The target is a RES domain-containing protein from Dyadobacter: MHVFRISESQFINDLSGYGASLRGGRWNDVGTHALYTGSSVALSAWEVRVYLDNTFLPRDDFYSIAFISIPIDSIKEVVFSNDNWKIDGQITREIGEEWIDEGKYLCLKVPSAIIPYEYNIIINPAHSLINQVSIVRVENFIFDPRTFNIL

Starting minibinder: VSLPYLGGGKPSEEEFKAYAAKMKAAAKELGIPFDNDIEPKTREDFFEFQSQLSKKLKEAVEEAEEEDDEEIEERAYEVFDVVLSVNHVLFHN

Structure prediction before any mutation:
């Protein structure tokens, strides 16, 4: 299946998950490598957009999108009965760290904190199946100017 | 406006200050005038700091375009690239 990552163009080909190790992520602690992807292009765009200021549009070549192929038979799904995980990063980091330490599944399918009913896919770059993860396409990514207050 | 927590560990007051200082230093190094007294302690303070810098960068680009000053225009975009990179490190993976 295809998953999608939007990042700075200079890092778009890096599947190591190093960027996430620098400060940790919602689903990984500092020092743990994890590669964050969205289940759709639109979700991946929202995951970046919500942190951007409204008044200055990124230049055309700053962001890229990667289309990433992953196997479908090594995905662990995380399901919550309530929304407390959105505001408690400790819960999500513990789940993510346990998934990585166990090393059983290549991917973690997690709910999006941005778009309800949508999912992100987190890839463990240290997993034995990582050689089945590949970038199939890279393009420049330009946000629609109408999503900014630049007029 | 309260935003949901979406990235790495919640940034500390020291992290907010350090990354704001990095953006301010980039503006100074690249010759883009920017002066405010915000020392961000919270996510809201940091977004306000970022918003003020972005508005200043937009003004600098508009002035540079009006004067045909491609060097100043490029410097303003280089400062904004730092803003985007810092934002990614703080809030996104």
């Amino acid at each position: 299946m295809h998953v999608f990552r939007i990042s700075e163009s200079q890092f778009i080909n890096d599947l190591s998950g190093y960027g996430a190790s620098l400060r940790g992520g919602r689903w990984n602690d500092v020092g743990t490598h994890a590669l964050y992807t969205g289940s759709s292009v639109a979700l991946s765009a929202w995951e970046v957009r919500v942190y951007l200021d409204n008044t200055f549009l990124p230049r055309d070549d700053f962001y890229s999108i990667a289309f990433i192929s992953i196997p479908i038979d090594s995905i662990k799904e995380v399901v919550f009965s309530n929304d407390n995980w959105k505001i408690d990063g400790q819960i999500t980091r513990e789940i993510g760290e346990e998934w990585i330490d166990e090393g059983k599944y290549l991917c973690l399918k997690v709910p999006s904190a941005i778009i309800p009913y949508e999912y992100n896919i987190i890839i463990n770059p240290a997993h034995s199946l990582i050689n089945q993860v590949s970038i199939v396409r890279v393009e420049n990514f330009i946000f629609d100017p109408r999503t900014f207050n630049i007029l | 406006v309260s935003l949901p927590y979406l990235g790495g560990g919640k940034p500390s007051e020291e992290e907010f200050k350090a990354y704001a200082a990095k953006m301010k230093a980039a503006a100074k190094e690249l010759g883009i005038p920017f002066d405010n007294d915000i020392e961000p302690k919270t996510r809201e303070d940091f977004f306000e700091f970022q918003s003020q810098l972005s508005k200043k960068l937009k003004e600098a680009v508009e002035e540079a375009e009006e004067e045909d000053d491609e060097e100043i225009e490029e410097r303003a975009y280089e400062v904004f690239d730092v803003v985007l990179s810092v934002n990614h490190v703080l809030f996104h993976n």

All structures and effects described here come from a structure prediction model and may not reflect real binding.

The first variant, S54D/E74D/F80L/D81Y, comes out far behind the starting design in the prediction and cannot be placed reliably on the target. In the starting binder, helix 3 holds target R59 through salt bridges from E74 and D81, while F80 rests on target F56. Shortening one acid, removing the other and losing the aromatic ring may all weaken the grip on this target loop.

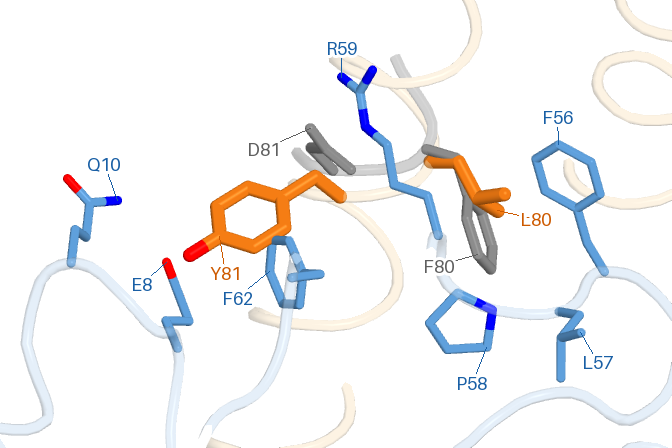
D81Y and F80L, laid onto the earlier pose near target F56, R59 and F62, with old side chains gray, new ones orange and target residues blue. In every panel, a dashed line is a polar contact in that particular model; the text goes by what most predictions agree on, which may be fewer bonds.

With S51Y/Y77K, predicted affinity is much lower, and no dependable pose emerges. Binder S51 only grazes target D53, but Y77 lies against target F56 and R59. Lysine gives up that ring and brings positive charge toward an arginine, which is a plausible cause.

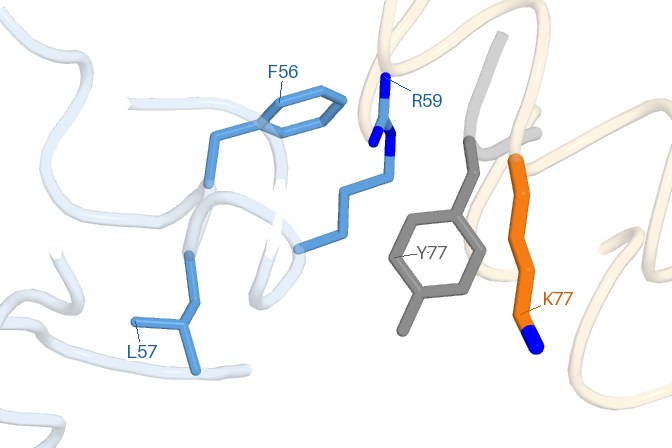
Y77K beside target F56, L57 and R59.

For N87T, in helix 3, the predicted effect is positive. Threonine keeps the asparagine's packing on target Y51 but loses its hydrogen bond to that residue's backbone. Neighboring binder H88 now packs against and hydrogen-bonds to target Y63, while the binder's tail lets go of target R5, Y36 and V48. The smaller side chain may let the helix end settle differently. This variant becomes the incumbent.

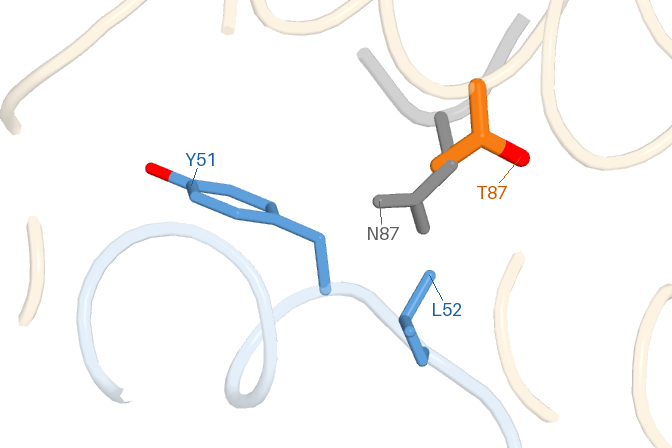
N87T next to target Y51 and L52.

F47V/S54E/S85D/T87L falls far behind in the prediction, with no trustworthy placement. Binder F47 and T87 both pack on target Y51, and both change size. The new acids at 54 and 85 would face target D53 and E8, the latter a hydrogen-bond partner of S85, so repulsion may add to disturbed packing.

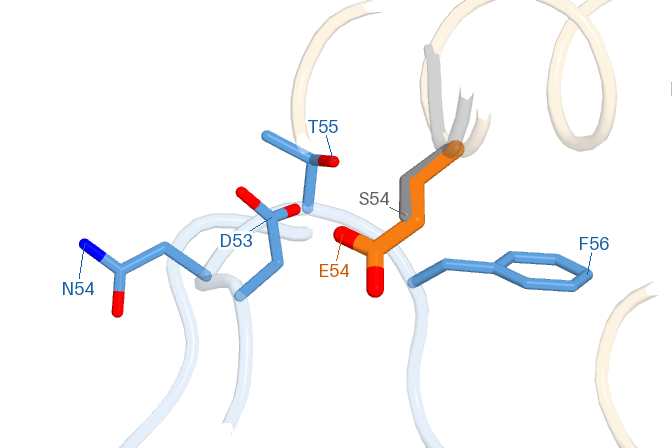
S54E, laid onto the earlier pose, near target D53, N54, T55 and F56.

L57Q/L90H has a strongly negative predicted effect and leaves the binding mode uncertain. Binder L57, in helix 2, covers target F56, a job that polar glutamine probably does less well. Binder L90 hydrogen-bonds to target R23 through its backbone, which does not explain what histidine would change.

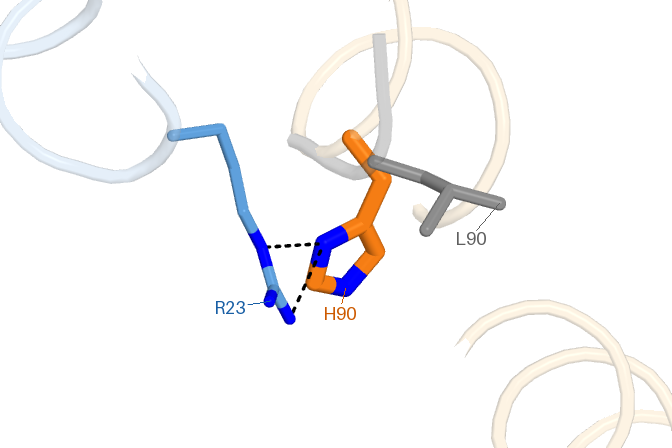
L90H beside target R23.

Y5W/R43K/F47N/E74Y also yields much lower predicted affinity and no reliable complex. Binder Y5 and R43 make only glancing contact. The likelier costs are F47's packing on target Y51 and E74's salt bridge to target R59, though neither is tested alone.

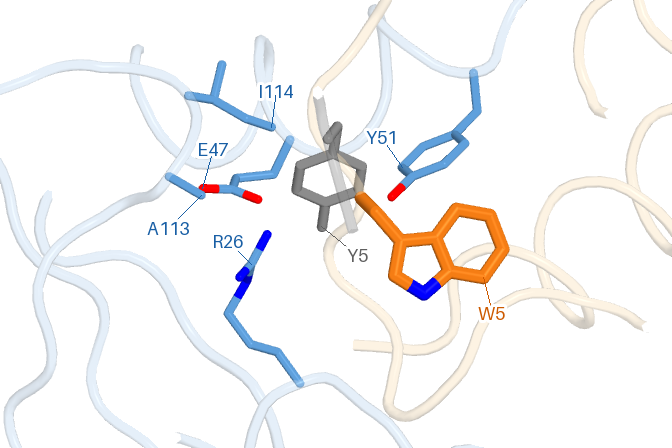
Y5W, laid onto the earlier pose, among target R26, E47, Y51, A113 and I114.

For G9Q/E74Q/D81Y/L90A, the prediction puts the variant far behind, again without a settled pose. Binder positions 9 and 90 lie by target R23. The clearest chemical change is at 74 and 81, where neutral side chains replace both acids that pair with target R59.

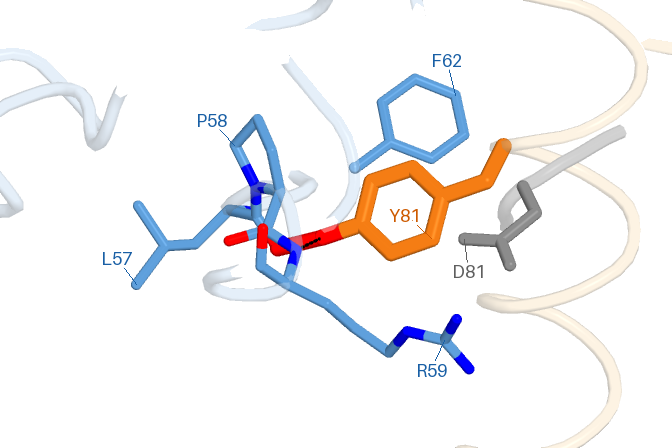
D81Y near target L57, P58, R59 and F62.

G7K/G9I/Q50R/H92L comes out ahead in the prediction. Two binder loop glycines that only brush the target give way to residues that engage it. K7 forms a salt bridge with target E47 and a backbone hydrogen bond to Y51, while I9 hydrogen-bonds through its backbone to target R23 and packs on R93. Binder R50 stays against target D53 but moves its hydrogen bond from the backbone of D53 to that of Y51. In the tail, L92 trades target A20 and Y36 for V48 and Y51, a good match for a nonpolar side chain, and binder N93 regains target R5. The credit cannot be divided, and all four mutations carry forward.

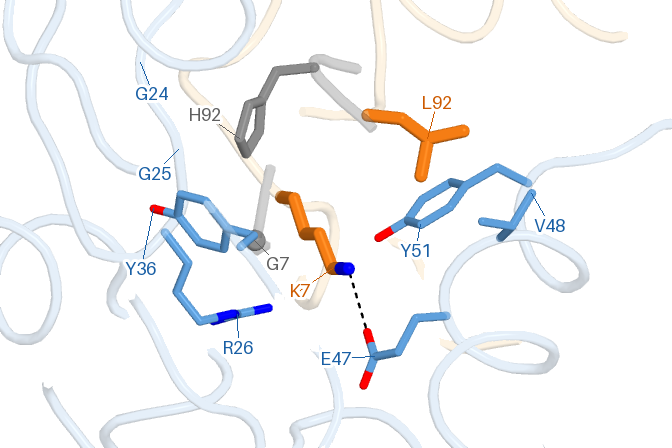
H92L and G7K with target R26, Y36, E47, V48 and Y51.

With L84Q/L92F, the predicted effect is strongly negative. Binder F92 keeps the leucine's partners, target V48 and Y51, although N93 loses a hydrogen bond to target G24. Binder Q84 stays on target F62 and hydrogen-bonds to Y63, but no longer packs on P58. A polar amide may suit this nonpolar patch poorly, and a new salt bridge from binder R50 to target D53 does not rescue the variant.

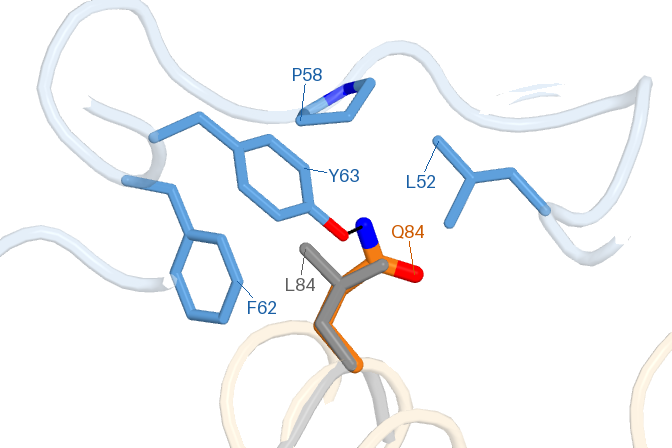
L84Q among target L52, P58, F62 and Y63.

F80W leaves predicted affinity about level. The larger ring stays on target F56 and exchanges P58 for D53. Binder S54 gains hydrogen bonds to target D53 and T55, but K7 loses its salt bridge and K58 its packing on target I150. These shifts may cancel, and the incumbent stands.

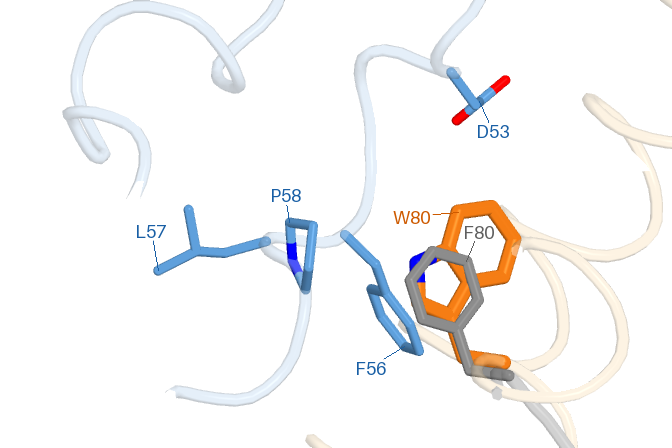
F80W beside target D53, F56, L57 and P58.

G8T/L57K lands far behind in the prediction, with no credible pose. Binder G8 skims the target loop from R23 to R26, where a branched side chain might not fit. Lysine also puts a charge where L57 covers target F56, making this the second polar replacement at 57 to accompany a lost pose.

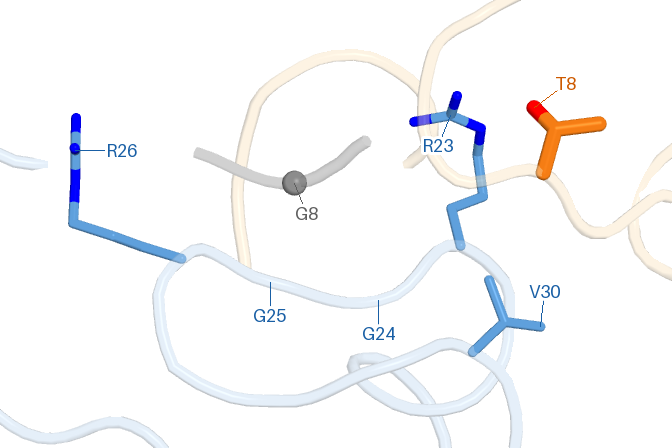
G8T, laid onto the earlier pose, near target R23, G24, G25, R26 and V30.

For K56R/F80H, predicted affinity is higher. Binder position 56 has no lasting target contact as either residue, and H80 keeps target F56 while releasing P58. In helix 2, S54 gains a hydrogen bond to target D53 and K55 packs on target T55, while K58 leaves F56. A smaller ring may let that helix sit closer, but the contacts do not clearly explain the gain or assign it to either mutation. Both join the incumbent.

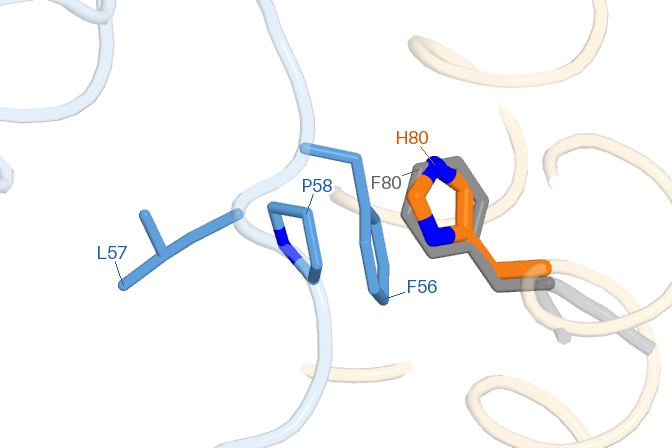
F80H with target F56, L57 and P58.

Y5E/G8D/D81E/N93W makes no appreciable difference in the prediction. Binder E5 remains peripheral, D8 forms a salt bridge with target R93, and W93 spreads over target G24 to R26 and Y36. Binder E81 keeps the bridge to target R59 but approaches the like-charged target D61. Meanwhile, binder K7 loses target E47, and I9 loses its main-chain pairing with target R23. The new contacts seem only to replace old ones, and none of the mutations is kept.

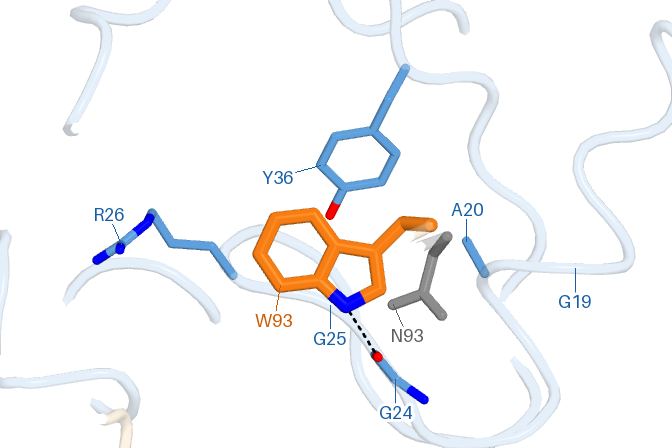
N93W among target A20, G24, G25, R26 and Y36.

P4M/G8D/V61L/V89M finishes level with the incumbent in the prediction. Binder M4 reaches target V50 and Y51, M89 packs on target L22, and L61 takes over the valine's contact with target F56. This time binder D8 sits near a like charge, target D88. As in the previous G8D variant, binder K7 loses its salt bridge and I9 its pairing with target R23, hinting that the aspartate rearranges the loop. The incumbent is retained.

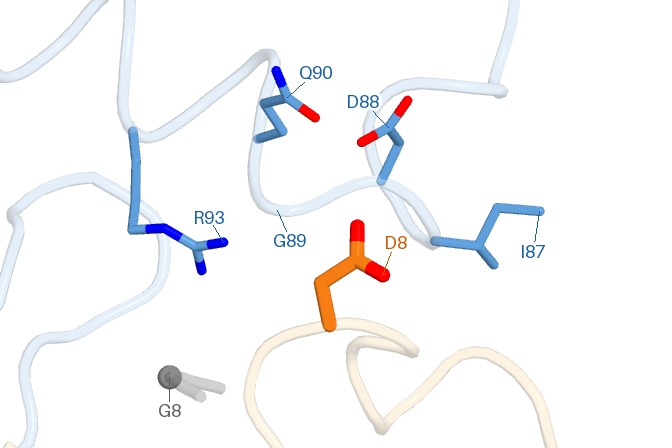
G8D near target I87, D88, G89 and R93, with the old binder laid onto the new pose.

Y5W alone has a neutral predicted effect. Where tyrosine only brushes target R26, tryptophan packs on target Y51, A113 and I114 and makes a backbone hydrogen bond to Y51. The contacts do not explain why this brings no gain, and the mutation is set aside. Its tolerance here does suggest that the other mutations caused the setback for Y5W/R43K/F47N/E74Y.

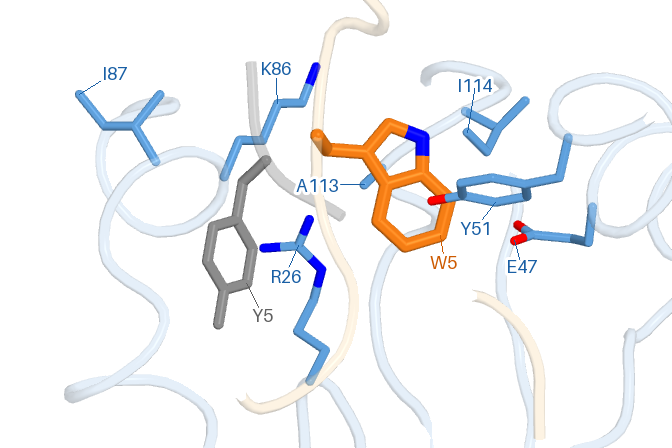
Y5W among target R26, E47, Y51, A113 and I114.

With S54N, predicted affinity is essentially unchanged. Asparagine preserves the serine's hydrogen bond to target D53 and adds packing on F56. Binder K58 returns to target F56 as K55 leaves target T55. Either neutral hydrogen-bond donor appears adequate, and serine stays.

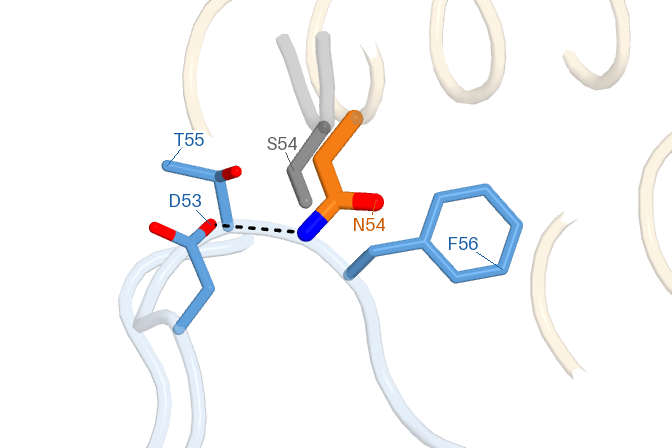
S54N beside target D53, T55 and F56.

S54N/I72Y likewise ties in the prediction. Binder N54 behaves as before, and position 72 makes no consistent target contact as isoleucine or tyrosine. Binder G8 gains a backbone hydrogen bond to target R93, while I9 loses its pairing with target R23 and D81 some packing on target R59. The incumbent stays.

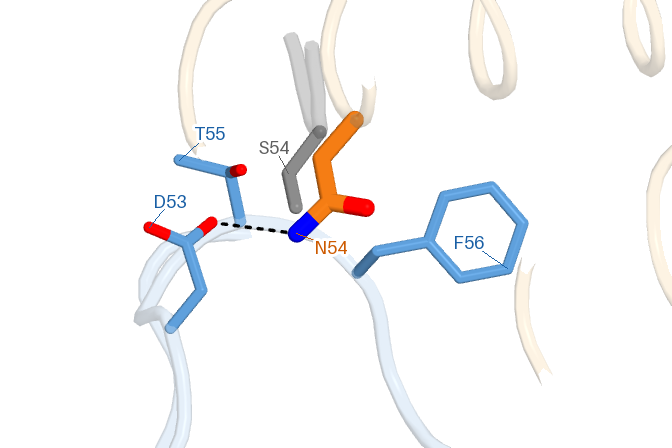
S54N, in the variant that also carries I72Y, near target D53, T55 and F56.

For V61M, the predicted effect is negligible. Methionine packs on target F56 just as valine does, so extra nonpolar length seems to offer nothing here, and it is not adopted.

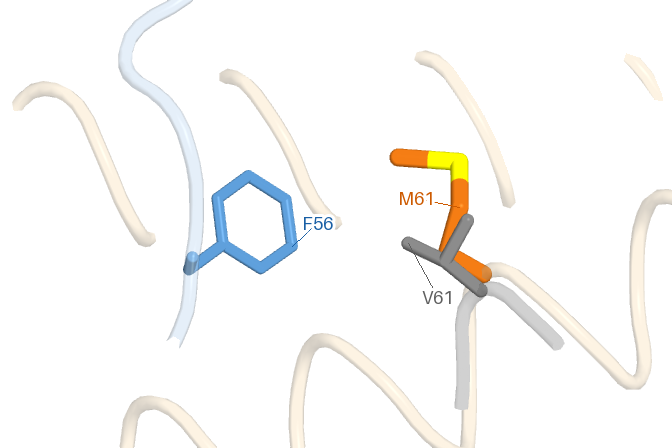
V61M against target F56.

The best design overall carries G7K/G9I/Q50R/K56R/F80H/N87T/H92L. It comes out far ahead of the start in the prediction, with a confidently modelled interface.

Final sequence: VSLPYLKGIKPSEEEFKAYAAKMKAAAKELGIPFDNDIEPKTREDFFEFRSQLSKRLKEAVEEAEEEDDEEIEERAYEVHDVVLSVTHVLFLN

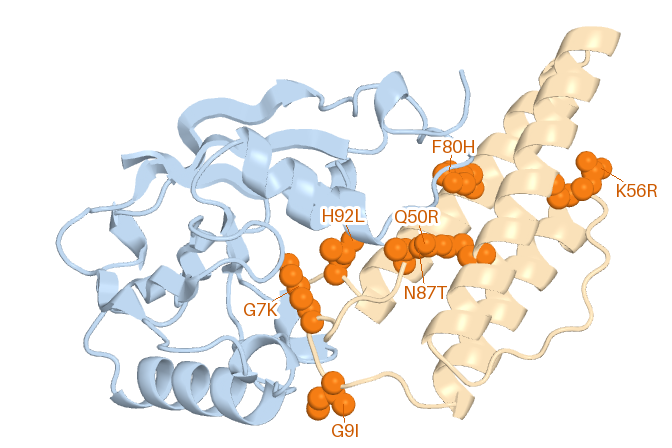
The final complex, with the target pale blue, the binder pale orange and side chains that differ from the start as orange spheres.

The predictions favor a binder that wraps the target loop from D53 to F62. Target F56 is best covered by leucine at binder 57, a nonpolar residue at 61 and rings at 77 and 80, where histidine, phenylalanine and tryptophan are all accommodated. Target R59 pairs with acids at binder 74 and 81, and target P58 and F62 with leucine at 84. Beside target D53, binder 54 suits a neutral donor such as serine or asparagine.

Around target Y51, the predictions favor keeping binder F47 and F91, with threonine at 87 and leucine at 92, which also reaches target V48. Binder S85 and H88 supply hydrogen bonds to target E8 and Y63, and N93 ties the tail to target R5. In the binder's N-terminal region, the best design sets lysine at 7 against target E47, while the backbone of I9, along with P11 and E15, holds target R23.

The changes to avoid are polar or charged residues at binder 57 and 84, lysine at 77, loss of the acids facing target R59, and new acids facing target D53 or E8. These warnings are inferred from variants with several mutations, so none is established alone. Larger side chains at binder 5, 61 or 93 bring no predicted gain in the variants tried, even where they touch more of the target.